# Changing a nanobody against a bacterial damage-inducible protein

The target is a bacterial damage-inducible protein: MLRAIYSKRFDRDMRRIVKRRKDTEKLKIVIRMLIRQEKLDDRYKNHPLKGKYKDCYDCHIEPDWILIYRIEGDAIQFVRTGSHADLFK

The starting binder is a 119-residue nanobody (VHH): EVQLVESGGGLVQPGGSLTLSCAASGSTSTPFLTAWYRQAPGKKRELVAGIFDDGSTLYMDSVKGRFTISRDNAKNSVYLQMNSLRAEDTAVYYCAALYFRTPGLEDYWGQGTLVTVSS

The site is mostly helical. Target F10, M14, V18, L27, I31 and I35 offer nonpolar surface among the charged D11, R15, K19, E25 and K28. Target strand residues R3, A4 and Y6 and loop residues L2 and R21 complete it.

Numbering is sequential along each chain, with no antibody scheme. Every structure and every effect on binding described here comes from computation, not measurement. Each mutant is made from, and compared with, the working design, meaning the best one so far.

## T30R + D53N + L105W

With T30R + D53N + L105W, the nanobody is predicted to bind more tightly, and this becomes the working design. In CDR2, D53 forms a salt bridge with target R15 but sits near the like charge of target D11. Neutral N53 hydrogen-bonds to both, plausibly relieving repulsion.

In CDR3, W105 keeps leucine's packing against target K28 and I31, adds M14, T24 and L27, and makes a backbone hydrogen bond to target Y6. CDR1 position 30 has no lasting contact either way. This mutant alone cannot say which change helps.

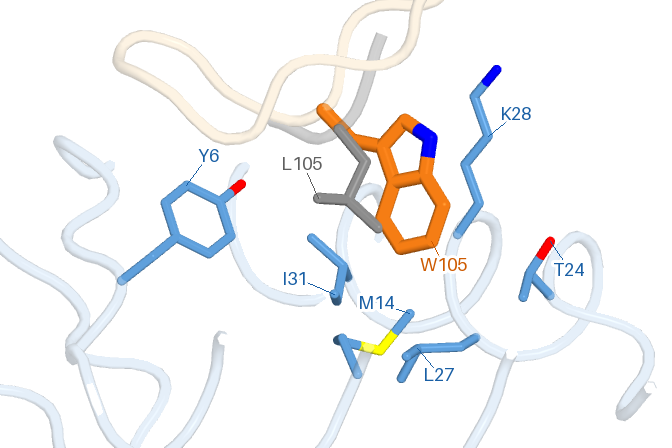
L105W beside target Y6, M14, T24, L27, K28 and I31, with the old side chain gray, the new one orange and target residues blue. Here and below, any dashes link polar atoms that lie close in one sampled model; the discussion ignores those that don't recur across predictions.

## Y59T

Y59T ranks about level with the working design and is not kept. This CDR2 position loses its backbone hydrogen bond to target R21, while binder M60 settles against that arginine, perhaps compensating.

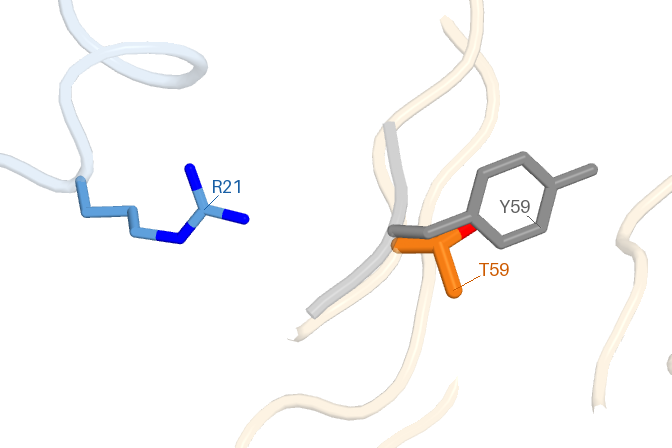
Y59T with target R21.

## Y59I

Y59I leaves predicted binding essentially unchanged, so tyrosine stays. Again, packing by binder M60 replaces the bond to target R21. Binder L58 leaves target V18, and the G104 backbone bonds to target Y6. The ring at 59 appears dispensable.

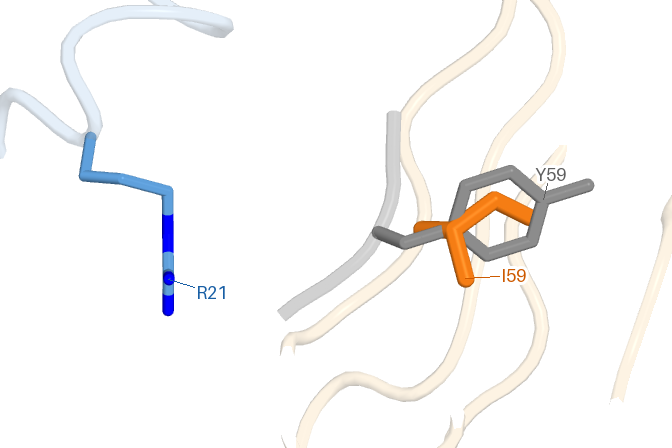
Y59I with target R21.

## L33K

L33K makes little difference in silico and is set aside. Leucine and lysine at this CDR1 position both only graze target V18, which may be why a charge is tolerated.

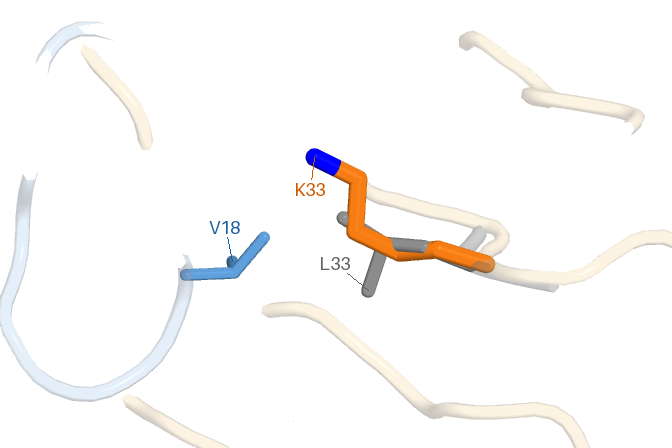
L33K near target V18.

## F32N + F52L + F100W

The F32N + F52L + F100W mutant ranks lower and is dropped. In CDR1, F32 lies against target D11, M14 and R15, whereas the small, polar N32 holds no stable contact. In CDR2, L52 keeps target R15 and K19 but loses V18.

In CDR3, W100 stays on target M14 and trades Y6 and F10 for V18 and a hydrogen bond to D11. Lost aromatic packing is a likely cost, though the three effects cannot be separated.

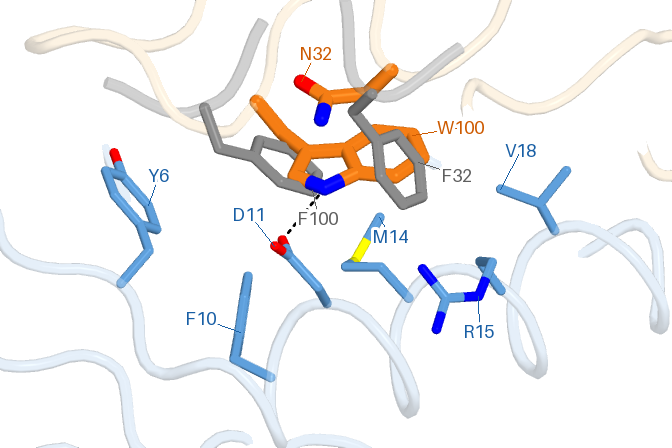
F100W and F32N among target Y6, F10, D11, M14, R15 and V18.

## F32S

F32S on its own is predicted to bind far more weakly, so phenylalanine stays. Serine loses the packing on target D11, M14 and R15. Binder N53 also loses its bond to target D11, and binder F100 leaves target Y6. A new salt bridge from binder R101 to target D11 does not make up for this. The ring may both cover the helix and support neighbouring contacts.

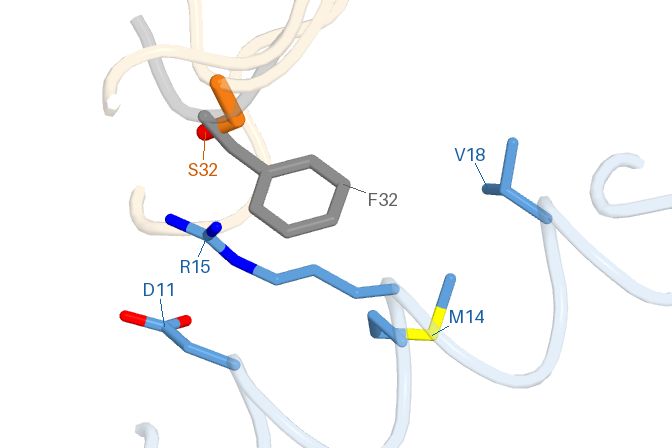
F32S with target D11, M14, R15 and V18.

## D54T

D54T underperforms by a wide margin in silico and is discarded. In CDR2, D54 rests against target R15 and forms a salt bridge with it, while uncharged threonine hardly reaches it. Binder N53 also loses both hydrogen bonds, suggesting that the charge pair anchors this stretch of loop.

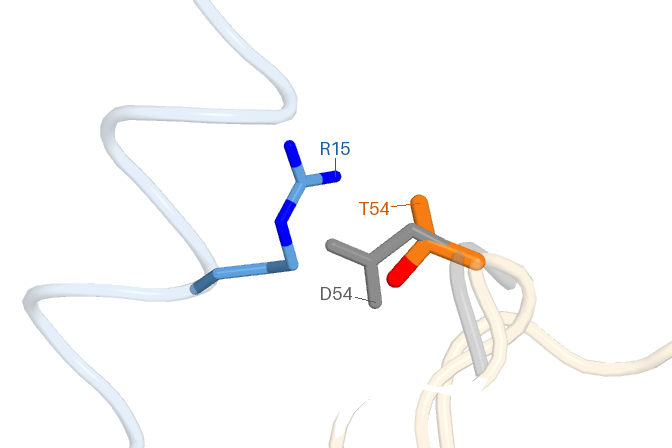
D54T beside target R15.

## F32I

F32I ranks far lower and is not carried forward. Isoleucine only brushes target D11 and R15 and loses M14, and the bond from binder N53 to target D11 disappears again. Hydrophobicity alone seems insufficient, probably because a short, branched side chain lacks the ring's reach and flat face.

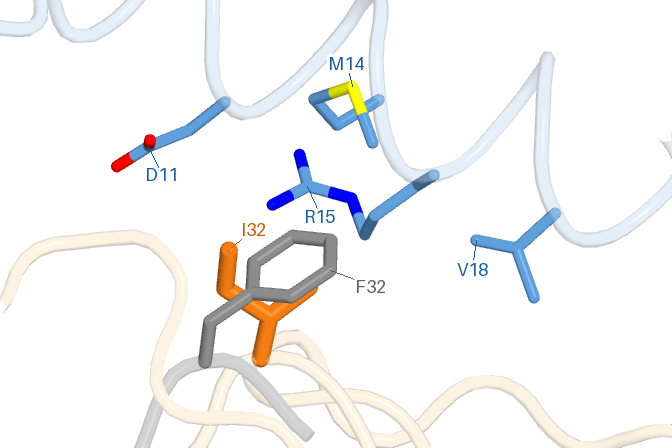
F32I with target D11, M14, R15 and V18.

## P103T

P103T outperforms the working design in silico and replaces it. The direct contacts of this CDR3 residue do not explain why: proline skims target A4 and I35, and threonine skims only I35.

Nearby, the binder R101 backbone gains a hydrogen bond to target Y6, and binder T102 packs against target R3 while giving up a side-chain bond to the A4 backbone. Framework L47 also meets target R21. Removing proline's constraint may let the loop sit better along the target strand.

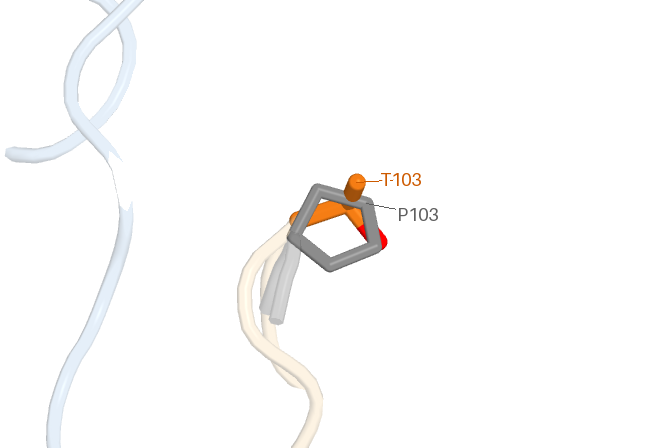
P103T, with no target residue close enough to be drawn.

## F32Y + F100M + G104M

Together, F32Y + F100M + G104M give weaker predicted binding, and none is kept. Binder Y32 still covers target D11 and M14 and hydrogen-bonds to the backbone of D11 and R15, but no longer packs against R15. Binder M100 holds target Y6 and F10 but loses M14, while M104 in CDR3 reaches target R32. Thinner packing around target M14 and R15 could explain the drop, though no change is isolated.

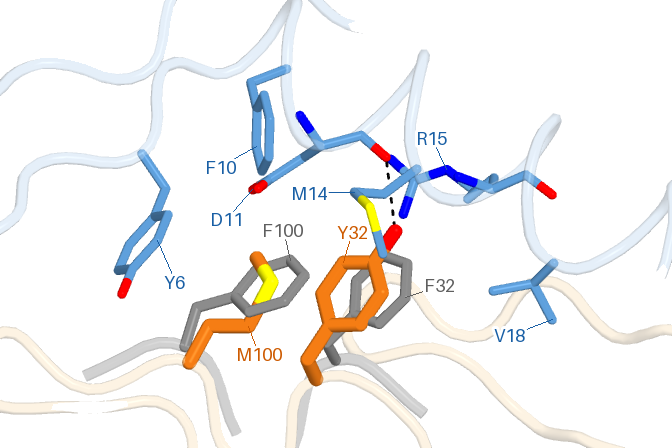
F32Y and F100M among target Y6, F10, D11, M14, R15 and V18.

## F52L + L58Y + R101N

F52L + L58Y + R101N ranks about the same, so the working design stands. Here L52 retains all of phenylalanine's partners, target R15, V18 and K19, suggesting that an aliphatic side chain can serve. In CDR2, Y58 keeps target V18 but loses K19. In CDR3, N101 preserves the hydrogen bond to target Y6, which uses the binder's backbone and so need not depend on arginine.

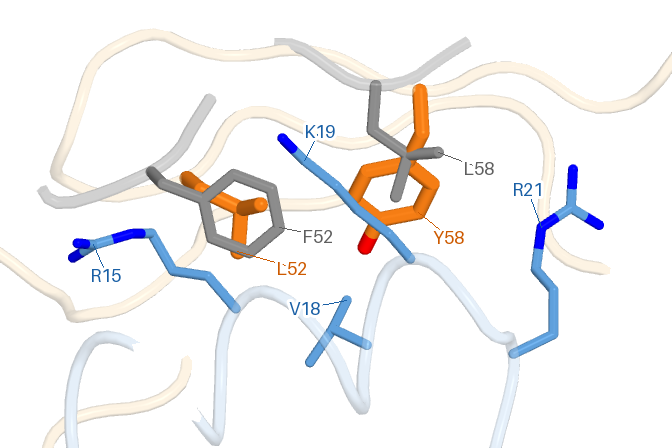
F52L and L58Y with target R15, V18, K19 and R21.

## T102S

T102S is predicted to bind about equally well and is not adopted. Without threonine's methyl group, this CDR3 residue stops packing against target R3, but its backbone still pairs with that of target A4. The side-chain contact seems to matter little.

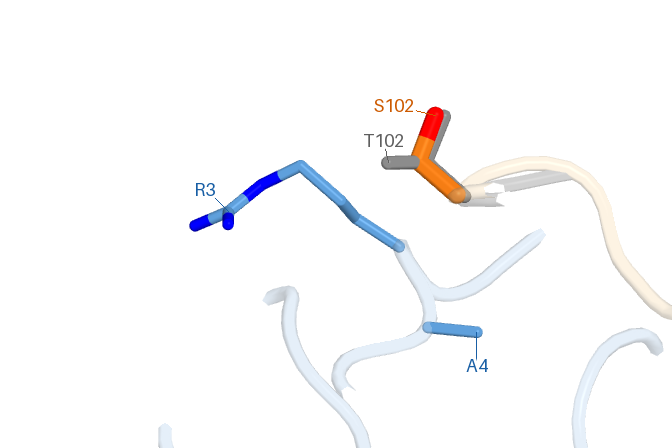
T102S beside target R3 and A4.

## F32R + F52L + D107N

A much lower rank follows from F32R + F52L + D107N, and the mutant is dropped. The binder's new R32 forms a salt bridge with target D11 but leaves M14 and R15, and L52 retains only target R15. In CDR3, N107 reduces the salt bridge with target K28 to a hydrogen bond. Binder N53 loses both its bonds. The single changes at 32 make that position a strong suspect, but the others may contribute.

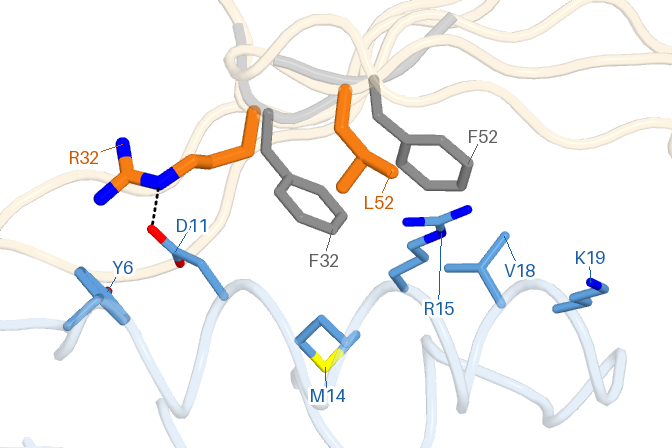
F32R and F52L among target Y6, D11, M14, R15, V18 and K19.

## F32Y + D54N + G104T

The F32Y + D54N + G104T mutant is predicted to bind far more weakly and is rejected. Binder Y32 again exchanges packing on target R15 for bonds to the helix backbone, and T104 makes only glancing contact. Binder N54 still lies against target R15 but cannot form the salt bridge, and both N53 bonds vanish. The resemblance to D54T suggests that the charge at 54 matters, although D54N is not tested alone.

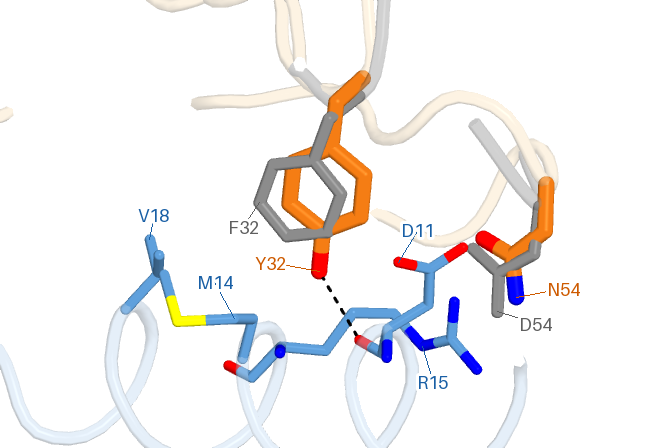
F32Y and D54N with target D11, M14, R15 and V18.

## F32K

F32K underperforms in silico, leaving the working design as it is. Lysine forms a salt bridge with target D11, but the ring's packing is gone, as is the bond from binder N53 to D11. The drop is smaller than with serine or isoleucine, so the charge pair may compensate in part.

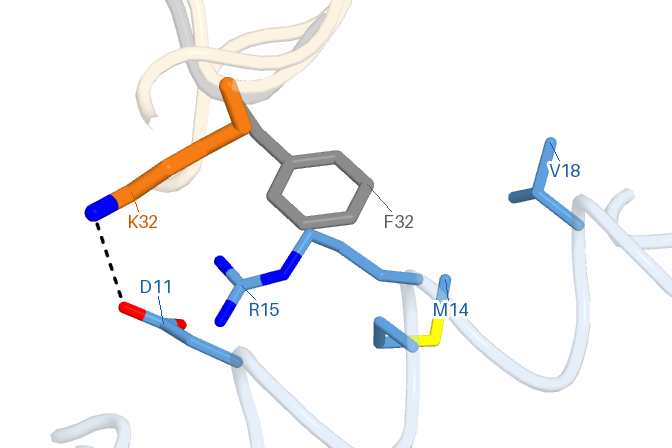
F32K with target D11, M14, R15 and V18.

## W105L

W105L, a return to the starting residue, ranks higher and joins the working design. Leucine gives up target M14 and T24, keeps L27, K28 and I31, and adds Y6. Binder L33 now packs against target V18, binder F100 reaches target D11, and the G104 backbone bonds to target Y6.

The smaller side chain may let its neighbours sit closer. The result also suggests that the first mutant gains from its other changes, although P103T has since altered the loop.

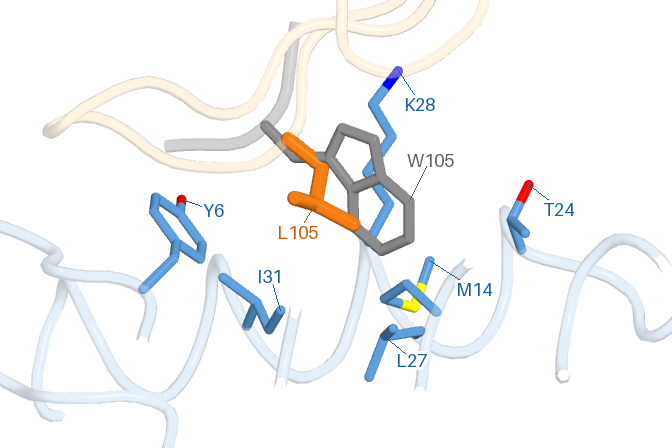
W105L among target Y6, M14, T24, L27, K28 and I31.

## F32E + L58Y + G104W

F32E + L58Y + G104W ranks far below the working design and is discarded. The complex cannot be modelled reliably, so there are no new contacts to interpret. Replacing binder F32 with an acid near target D11 is plausibly unfavorable, and W104 might crowd the loop where glycine bonds to target Y6, but both ideas are conjecture.

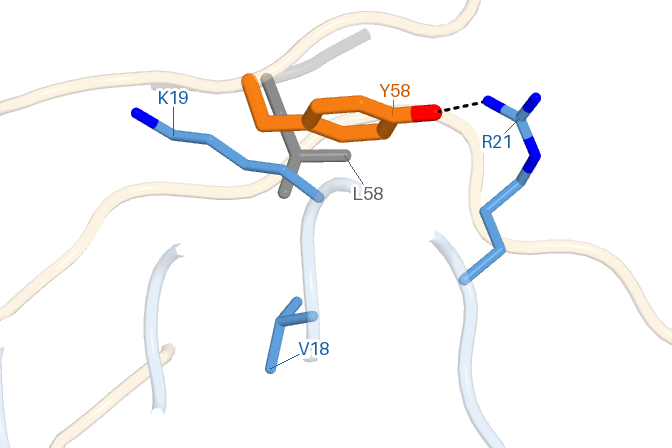
L58Y with target V18, K19 and R21.

## T103W

T103W performs about the same in silico, and threonine stays. Despite its size, tryptophan also just skims target I35. This fits the idea that position 103 benefits more from losing proline than from gaining a particular side chain.

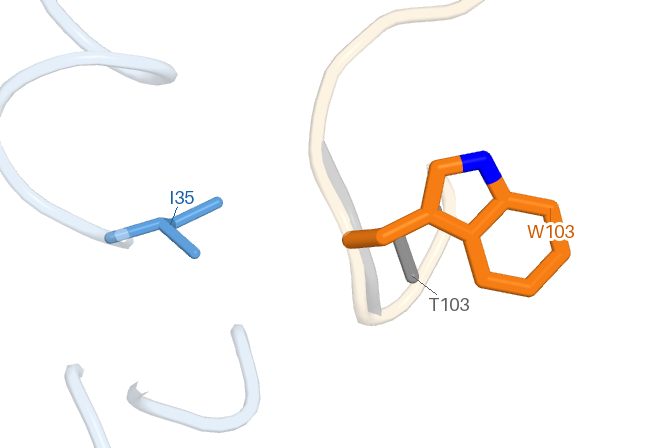
T103W near target I35.

## The resulting design and what the target wants

The best design overall carries T30R + D53N + P103T. It ranks far higher than the start, and its interface is predicted with confidence.

Its sequence is: EVQLVESGGGLVQPGGSLTLSCAASGSTSRPFLTAWYRQAPGKKRELVAGIFNDGSTLYMDSVKGRFTISRDNAKNSVYLQMNSLRAEDTAVYYCAALYFRTTGLEDYWGQGTLVTVSS

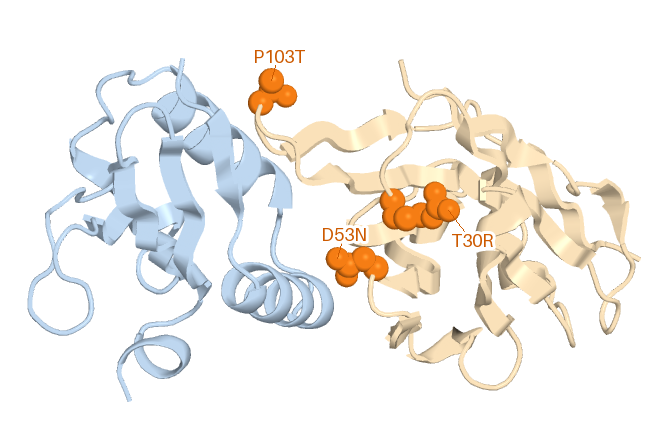
The whole final complex, with the target pale blue, the binder pale orange and side chains that differ from the start as orange spheres.

The predictions most clearly favor phenylalanine at binder position 32, lying across target D11, M14 and R15, and aspartate at 54, paired with target R15. A neutral hydrogen-bonding residue at 53 appears to suit the opposite charges of target D11 and R15, though that change is never isolated.

Around this core, the favored binder places F100 on target Y6, F10, D11 and M14, a hydrophobic residue at 52 on target R15, V18 and K19, and D107 against target K28. These three positions are varied only in combinations, so their requirements are less certain. In CDR3, the predictions prefer leucine to tryptophan at 105 and threonine to proline at 103, with the loop's backbone bonding to target A4 and Y6. Binder positions 33, 59 and 102 tolerate the changes tried.

The predictions argue against replacing F32, even to gain a salt bridge, against removing the charge at 54, and against adding bulk merely to touch more of the target.